Interviewer: The target is a PIN domain-containing protein from Verrucomicrobiota: MSYWDTSAPVKLYVMEADSAQFQGLTARGVPLVIARIARYEAHAAFRRRETEGSLPPGETAVLLPDILTDIAAGKIVVQADDAEVEKRFGEVMERCHSQTPPVFVRTNDALHIASALVAGEKEFVTADGRQHAAAVLMRLAVLP

The starting minibinder is: SYEEEFKEVFKEQEEVQKEYFKIEKESKEKGDTPESREKMDELWREYRKLNRKLKRLFFKMQQ

The two are predicted to dock like this:
């Protein structure tokens, strides 16, 4: 399987300049793993795009059920938030903050990285460059 | 095969995206028209249709 932070699976549902890049990664047929918070983040990501005008009015009400249906059907696997995720989160925070210069990872970014580590996934798919440094520090292979 | 079908649908979707962004760029330069807005809405719906098809193929390939 391959771990996808929320910025990446959103690209499978929206038409943006880099959407084809993420869509092409699914040509391998490798199942996706996401964090539990990805449901909330996808909702926010669609709604923000709608507000900014990069999605048609009302499109969040279509896209959000679409991704939630895929999750409910088990076609997108969710890594549970558990004690192991919390433990790995602490390790991510310590590793990032102890760098010179420090990597000030955001809470949700560290949750994604921790979730990928607990899921045992080595591939970390993201459209967000801010997570790149933290993911590399935790020895994840960042895609694309 | 599912992989071959995926490649064909993906190529079709890329063409829809290219046309959408071409019209969007022209609209920013020359102003929106009802015709350009209607065409962009049509292309968005086609893009979404192809997305659903690519998603179905993706899940079939996971077997």
């Amino acid at each position: 399987m391959s771990y996808w932070d929320t910025s990446a699976p959103v690209k499978l549902y929206v038409m943006e300049a880099d959407s084809a890049q993420f869509q092409g990664l699914t040509a391998r047929g490798v199942p996706l793993v996401i964090a539990r918070i990805a449901r909330y983040e996808a909702h926010a990501a669609f709604r923000r795009r709608e507000t900014e005008g990069s999605l048609p009015p009302g499109e969040t009400a279509v896209l959000l059920p679409d991704i939630l249906t895929d999750i409910a059907a088990g076609k997108i696997v969710v890594q549970a938030d558990d004690a192991e995720v919390e433990k790995r989160f602490g390790e991510v925070m310590e590793r990032c903050h102890s760098q010179t210069p420090p990597v000030f990872v955001r809470t949700n970014d560290a949750l994604h990285i921790a979730s990928a580590l607990v899921a045992g996934e080595k591939e970390f798919v993201t459209a967000d460059g801010r997570q790149h440094a933290a993911a590399v520090l935790m020895r994840l292979a960042v895609l694309p | 095969s599912y992989e071959e079908e995926f490649k064909e649908v993906f190529k079709e979707q890329e063409e829809v995206q290219k046309e959408y962004f071409k019209i969007e760029k022209e609209s920013k330069e020359k102003g929106d028209t009802p015709e350009s807005r209607e065409k962009m809405d049509e292309l968005w719906r086609e893009y979404r249709k192809l997305n659903r098809k690519l998603k179905r193929l993706f899940f079939k390939m996971q077997q």

Designer: All structures and binding effects here are computed, and none is measured.

Interviewer: What's the verdict on p.Gln17Ile in the binder?

Designer: Unfavourable, with weaker predicted binding. In helix 1, Gln17 rests against target Met15 and hydrogen-bonds to the target's Glu16 backbone. Isoleucine keeps Met15 and reaches target Ala20, but its side chain cannot hydrogen-bond, which probably explains the loss.

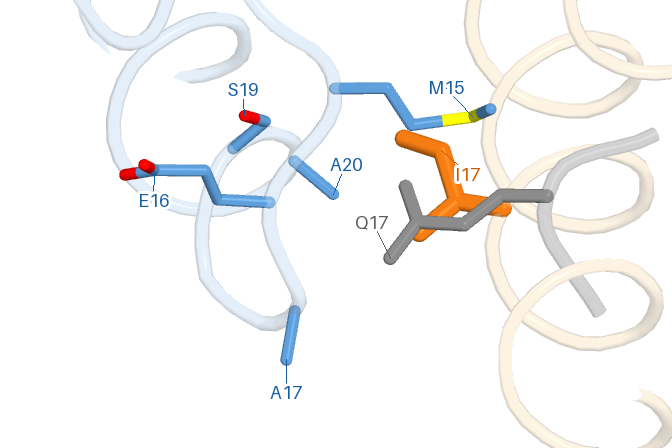
Position 17 in p.Gln17Ile near target Met15, Glu16 and Ala20, with the old side chain gray, the new one orange and target residues blue. These views use one predicted model apiece and draw its polar contacts as dashes; the text goes by what most predictions agree on, which may be fewer bonds.

Interviewer: In which direction does p.Gln62Lys push binding?

Designer: Sharply downward, by prediction. Gln62, near the end of helix 2, lies against target Pro31. The lysine variant has no reliable modelled placement, so repulsion from nearby target Lys75 is only a guess.

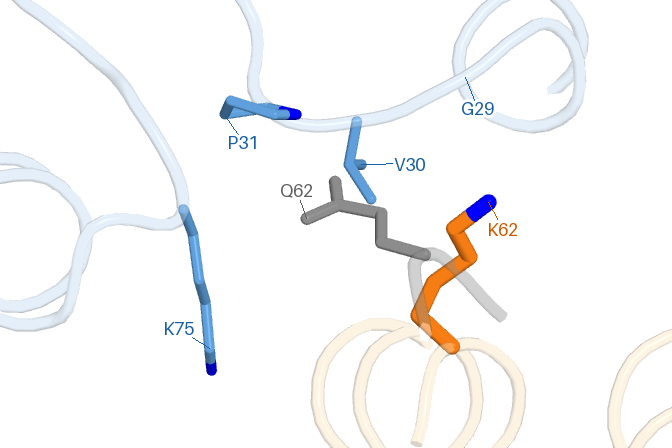
The p.Gln62Lys site beside target Pro31 and Lys75.

Interviewer: Does p.Phe6Ile + p.Phe10Ile + p.Phe58Met strengthen the binder's hold?

Designer: No, predicted binding gets weaker. These rings, two on helix 1 and one on helix 2, cover the target from Ala20 to Leu32. Ile6 only grazes target Ala27, Ile10 loses target Gly24, and Met58 keeps only target Thr26. Reduced nonpolar coverage is the likely cost.

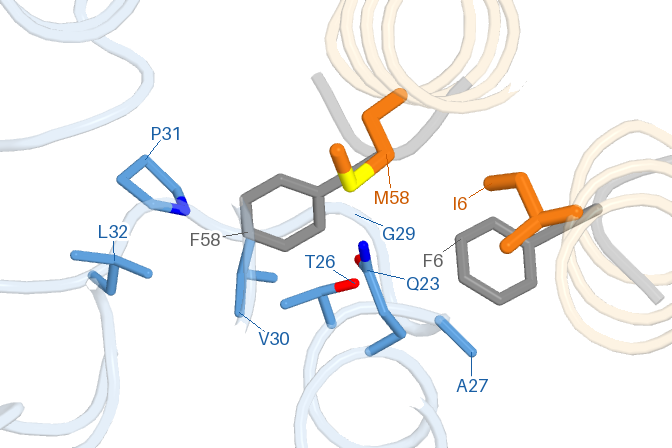
Substitutions p.Phe58Met and p.Phe6Ile around target Thr26, Ala27 and Val30.

Interviewer: How does p.Leu54Ala + p.Phe58Tyr + p.Phe59Trp rank against the parent sequence?

Designer: Far below it in predicted binding. In the parent sequence, Leu54 meets target Gln23, Phe58 the target's Gly29 loop, and Phe59 target Asp70 and Lys75. The variant yields no dependable complex, so contacts can't identify the cause.

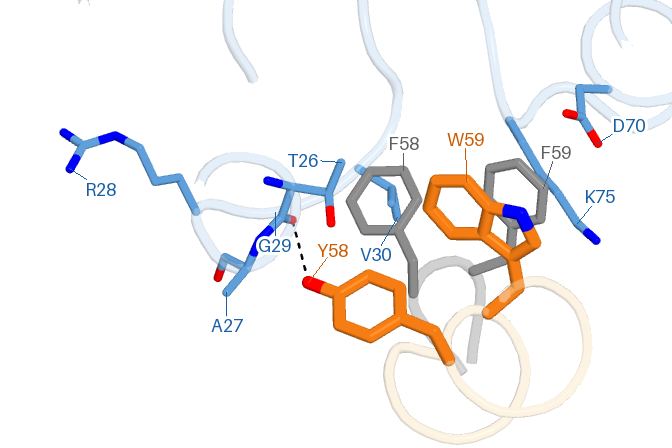
Substitutions p.Phe58Tyr and p.Phe59Trp near target Val30, Asp70 and Lys75.

Interviewer: Is p.Glu14Asp + p.Trp44Tyr + p.Gln62Met an upgrade?

Designer: Yes, a predicted upgrade, and it becomes the parent sequence. Position 14 on helix 1 still just brushes target Ala20. On helix 2, Tyr44 gives up target Met15 and Leu55 but keeps target Pro56 and the hydrogen bond to target Glu59. Flexible, nonpolar Met62 spreads from target Pro31 to Gly29 and Lys75. Binder Arg48 also gains a hydrogen bond to the target's Tyr13 backbone. This variant alone can't apportion the credit.

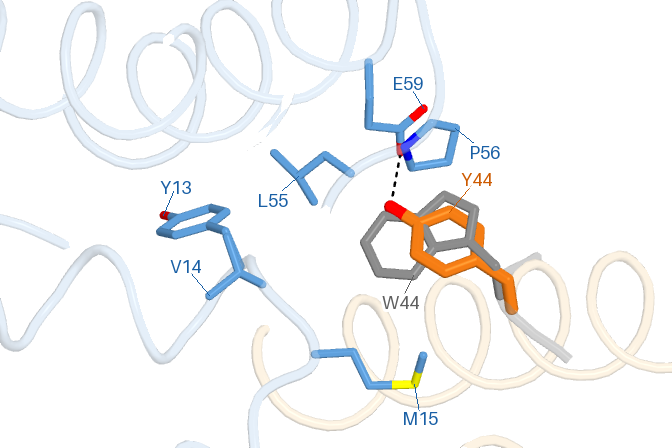
The p.Trp44Tyr site among target Met15, Pro56 and Glu59.

Interviewer: What's the verdict on p.Phe6Tyr + p.Phe10Glu + p.Asn51Arg?

Designer: Very unfavourable, with much weaker predicted binding. On helix 2, Arg51 keeps asparagine's bond to the target's Leu12 backbone and adds one to target Gln23. But Tyr6 and Glu10 lose steady contact, and the binder shifts. Polar groups may suit the target's alanine-rich helix poorly.

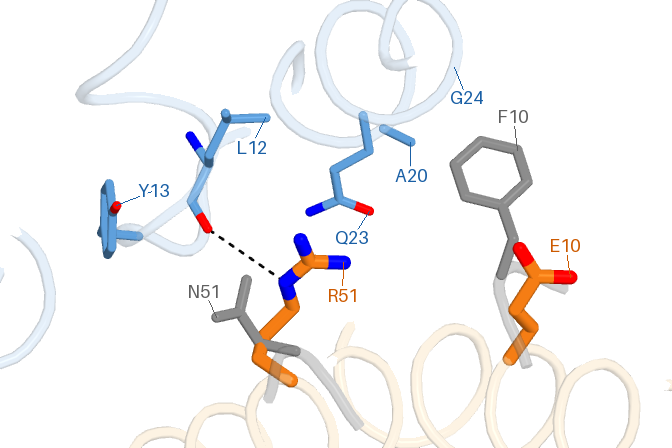
Substitutions p.Asn51Arg and p.Phe10Glu near target Leu12, Ala20 and Gln23.

Interviewer: Which way does p.Phe6Gln + p.Phe59Leu + p.Met62Ala push binding?

Designer: Steeply downward in the prediction. Gln6 loses target Thr26, Leu59 trades target Lys75 for Ala73, and Ala62 hardly reaches the target. Shrinking all three side chains plausibly leaves this end underpacked.

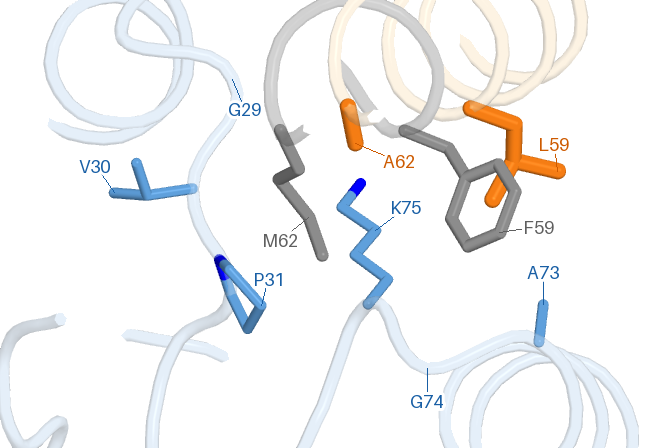
Substitutions p.Met62Ala and p.Phe59Leu near target Pro31, Ala73 and Lys75.

Interviewer: Does p.Tyr44Trp strengthen the hold?

Designer: No, predicted binding gets much weaker. Tryptophan recovers target Met15 and Leu55 and still bonds to target Glu59, while binder Arg48 loses its bond to target Tyr13. The contacts don't explain so large a drop, but this reversal suggests that Tyr44 contributes to the earlier gain.

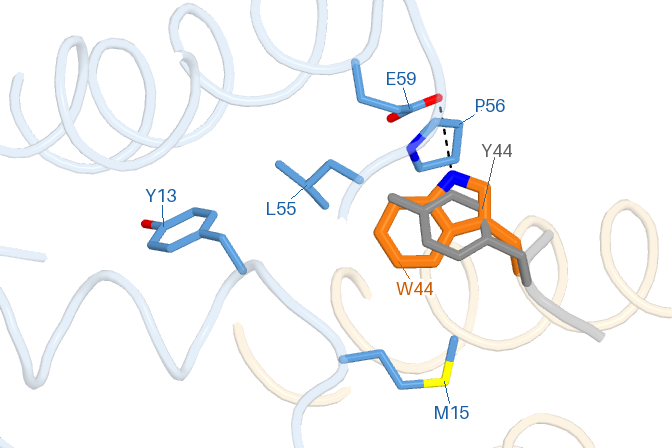
The p.Tyr44Trp site among target Met15, Leu55 and Glu59.

Interviewer: Where does p.Tyr44His rank against the parent sequence?

Designer: Far below, as modelled. The shorter ring touches target Met15 and Pro56 but no longer bonds to target Glu59. Since tryptophan keeps that bond and also fails, tyrosine's particular size and shape may matter too.

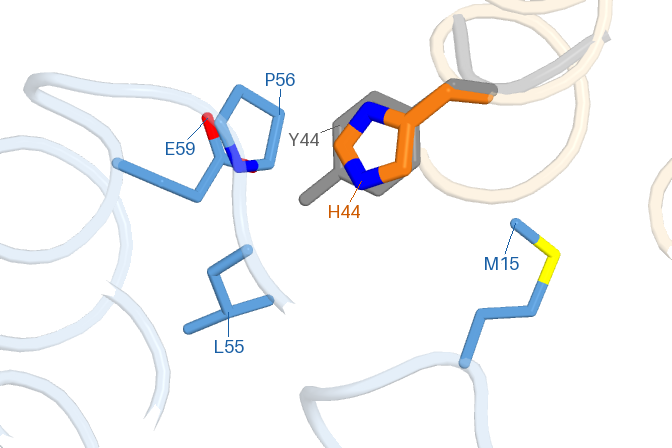
The p.Tyr44His site beside target Met15, Pro56 and Glu59.

Interviewer: Is p.Lys55Arg an upgrade?

Designer: Yes, a predicted upgrade, and it carries forward. On helix 2, Lys55 lies against target Tyr13 and Asp70. Arginine forms salt bridges with target Asp66 and Asp70 and hydrogen-bonds to that Asp66's backbone. Its broad guanidinium group seems well suited to spanning both acids.

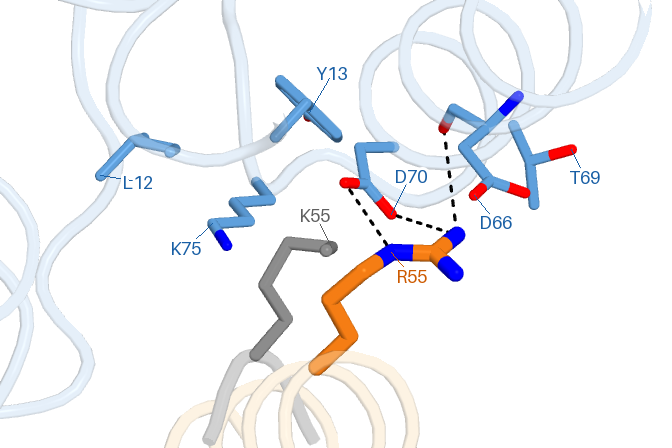
The p.Lys55Arg site facing target Asp66 and Asp70.

Interviewer: What's the verdict on p.Phe10Leu + p.Arg48Gln + p.Asn51Gln?

Designer: Neutral. Predicted binding is about unchanged, so the parent sequence stays. Leu10 keeps target Ala20 and Gln23. Uncharged Gln48 forfeits salt bridges to target Glu59 and Asp66, while the longer Gln51 adds hydrogen bonds to target Tyr13 and Gln23. Gains and losses may cancel.

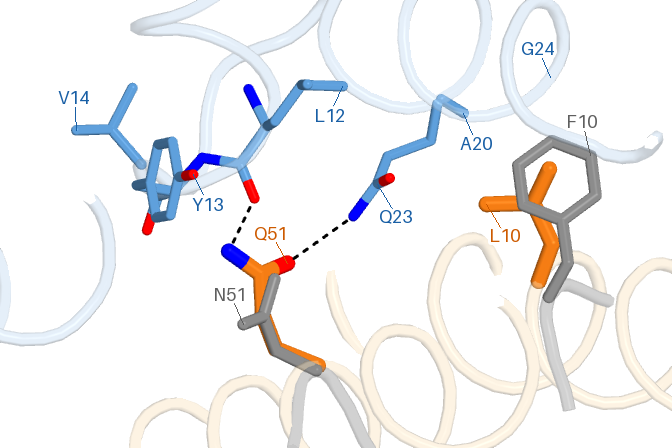
Substitutions p.Phe10Leu and p.Asn51Gln near target Tyr13, Ala20 and Gln23.

Interviewer: In which direction does p.Ser36Tyr push binding?

Designer: Nowhere; predicted binding stays put. Neither side chain at this helix 2 position makes lasting contact with the target.

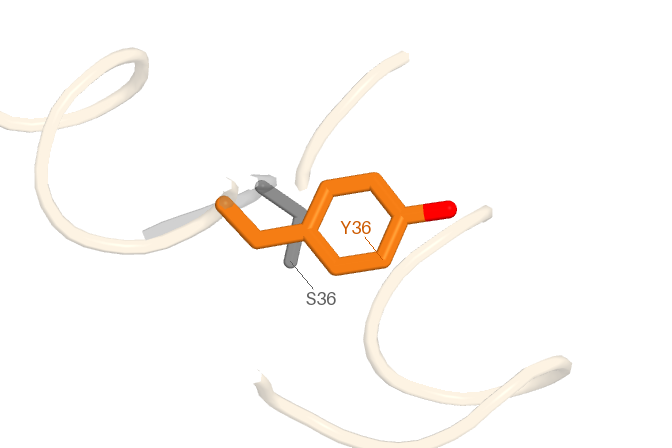
The p.Ser36Tyr site, with no target residue close enough to draw.

Interviewer: Does p.Glu3Arg + p.Gln17Ile + p.Asn51Gln strengthen the hold?

Designer: No, it is predicted to weaken. Position 3 on helix 1 only skims target Ala27 and Arg28 either way. Gln51 adds a bond to the target's Tyr13 backbone, but Ile17, binder Tyr47 and binder Arg48 each lose a bond to that same stretch of target backbone. That fits isoleucine's earlier result without isolating it.

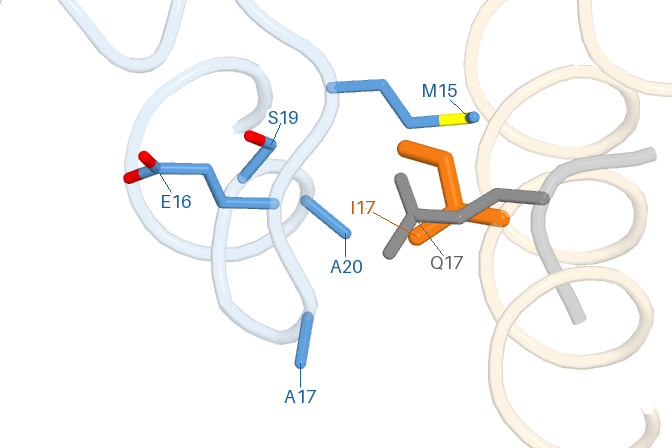
The p.Gln17Ile site beside target Met15 and Glu16.

Interviewer: How does p.Phe10Leu + p.Tyr20His + p.Phe59Tyr rank against the parent sequence?

Designer: Above it in predicted binding, so all three are kept. Leu10 loses only target Gly24, and His20 on helix 1 sits against target Met15 as tyrosine does. Tyr59's hydroxyl turns a packing contact with target Asp70 into a hydrogen bond, while its ring stays on target Ala73 and Lys75. Binder Glu3 also gains a salt bridge to target Arg28. Either new link could help, but no substitution is isolated.

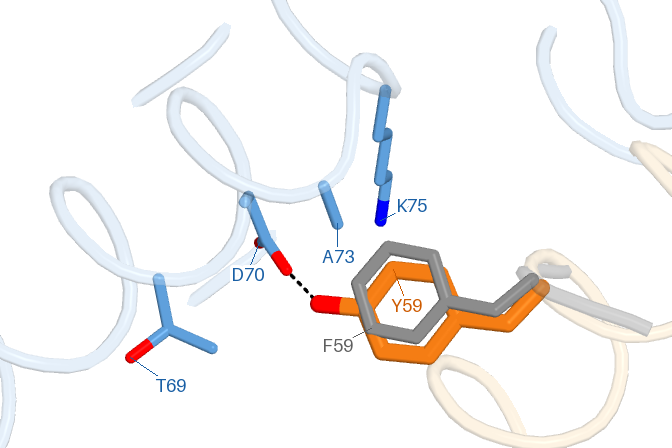
The p.Phe59Tyr site near target Asp70, Ala73 and Lys75.

Interviewer: Is p.Arg55Lys an upgrade?

Designer: No, a predicted sideways move, so arginine stays. Lysine loses target Asp66 but forms a salt bridge with target Asp70, and binder Asn51 gains a bond to target Gln23. Arginine's advantage apparently depends on the surrounding sequence.

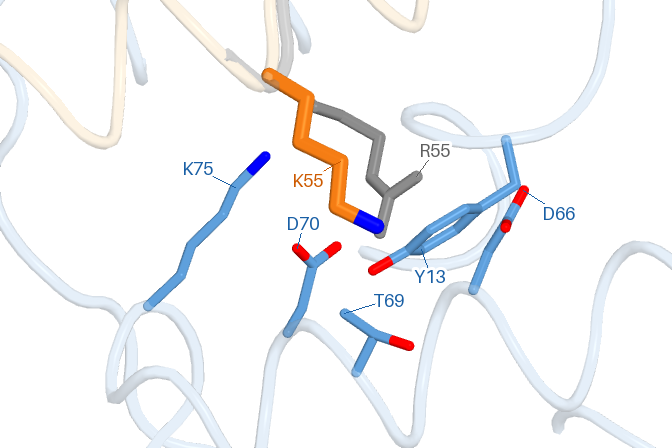
The p.Arg55Lys site facing target Asp66 and Asp70.

Interviewer: What's the verdict on p.Met62Leu?

Designer: Neutral, with similar predicted binding, and methionine stays. Leucine swaps target Gly74 for Pro31 and keeps target Lys75. Either medium-sized nonpolar side chain seems to fit between these loops.

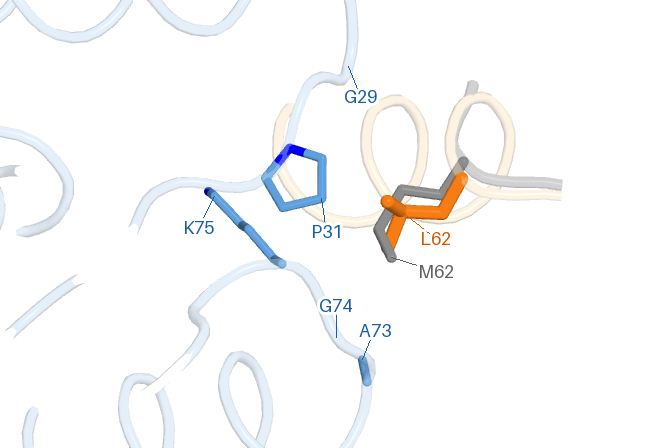
The p.Met62Leu site among target Pro31, Gly74 and Lys75.

Interviewer: Which way does p.Glu3Asp + p.Phe6Met + p.Tyr47Arg push binding?

Designer: Far downward, as computed. The shorter Asp3 loses the salt bridge to target Arg28, and Met6 scarcely meets target Thr26 and Ala27. On helix 2, Arg47 keeps tyrosine's bond to the target's Val14 backbone and adds one to target Leu12. Binder residues 7, 10 and 14 also shed contacts, so a loosened helix 1 may outweigh that gain.

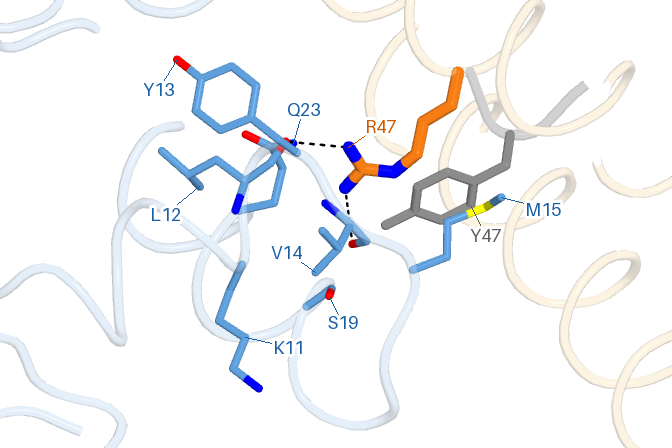
The p.Tyr47Arg site along target Leu12, Tyr13, Val14 and Met15.

Interviewer: Does p.Phe6Trp + p.Tyr47Gln + p.Phe58Tyr strengthen the hold?

Designer: No, predicted binding gets far weaker. Trp6 bonds to the target's Thr26 backbone but leaves target Ala27, and Tyr58 moves from target Thr26, Gly29 and Val30 to bond with target Gly74. Gln47 loses target Val14 altogether. The new hydrogen bonds apparently can't make up for the displaced packing.

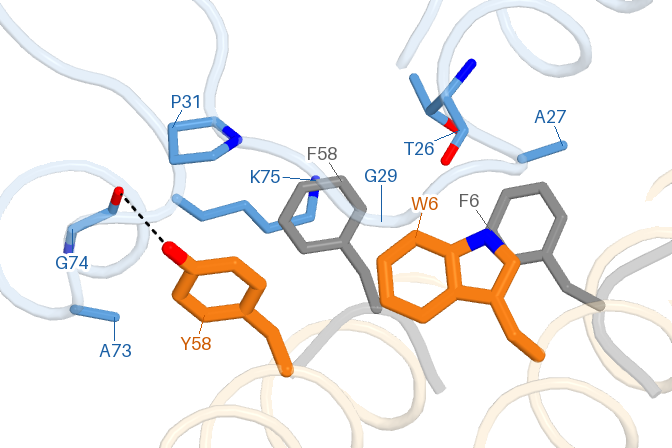
Substitutions p.Phe58Tyr and p.Phe6Trp near target Thr26, Gly29 and Gly74.

Interviewer: Where does p.Tyr47Trp rank against the parent sequence?

Designer: Level with it in predicted binding, so tyrosine stays. Tryptophan drops the bond to the target's Val14 backbone but covers target Tyr13 as well as Val14 and Met15, which may compensate.

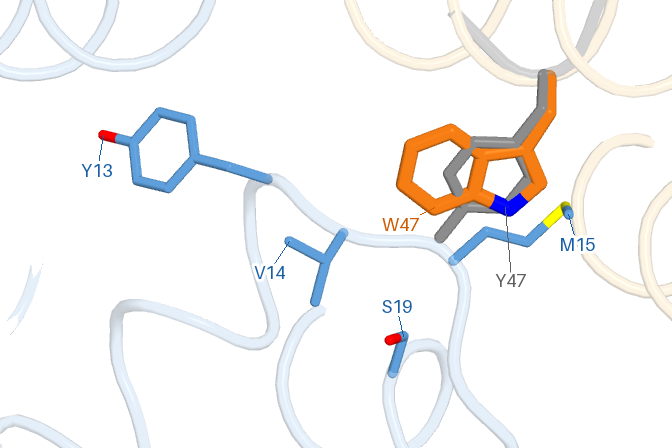
The p.Tyr47Trp site against target Tyr13, Val14 and Met15.

Interviewer: Which design comes out best overall?

Designer: The one carrying p.Phe10Leu + p.Glu14Asp + p.Tyr20His + p.Trp44Tyr + p.Lys55Arg + p.Phe59Tyr + p.Gln62Met. It has a confidently modelled interface and is predicted to bind far better than the start.

Its sequence is: SYEEEFKEVLKEQDEVQKEHFKIEKESKEKGDTPESREKMDELYREYRKLNRKLRRLFYKMMQ

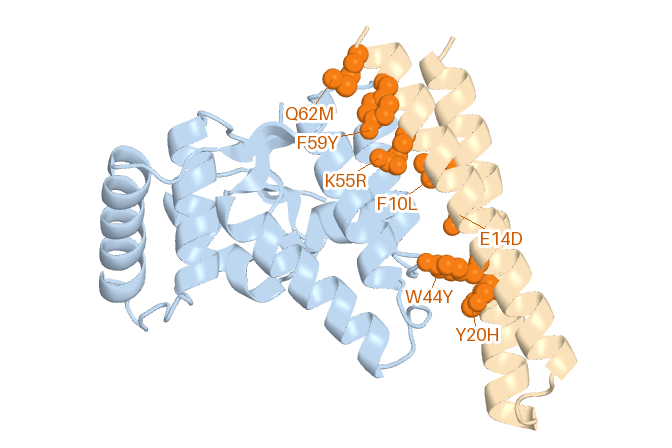
The final complex, with the target pale blue, the binder pale orange and side chains that differ from the start as orange spheres.

Interviewer: What does this target want from a binder?

Designer: The predictions favour phenylalanine at binder positions 6 and 58, covering the target around Thr26. Every variant replacing either does worse, though always alongside other substitutions. They also favour leucine or phenylalanine at 10, and methionine or leucine at 62.

Along the target's Leu12 to Glu16 stretch, they favour Gln17 for its backbone hydrogen bond and a large aromatic ring at 47. The target's acids are best met by Tyr44 at Glu59, a positive side chain at 55 near Asp66 and Asp70, and probably Tyr59 at Asp70.

They argue against isoleucine at 17, tryptophan or histidine at 44, lysine at 62, and trading the nonpolar packing at 6, 10 and 58 for polar groups, even where that adds hydrogen bonds.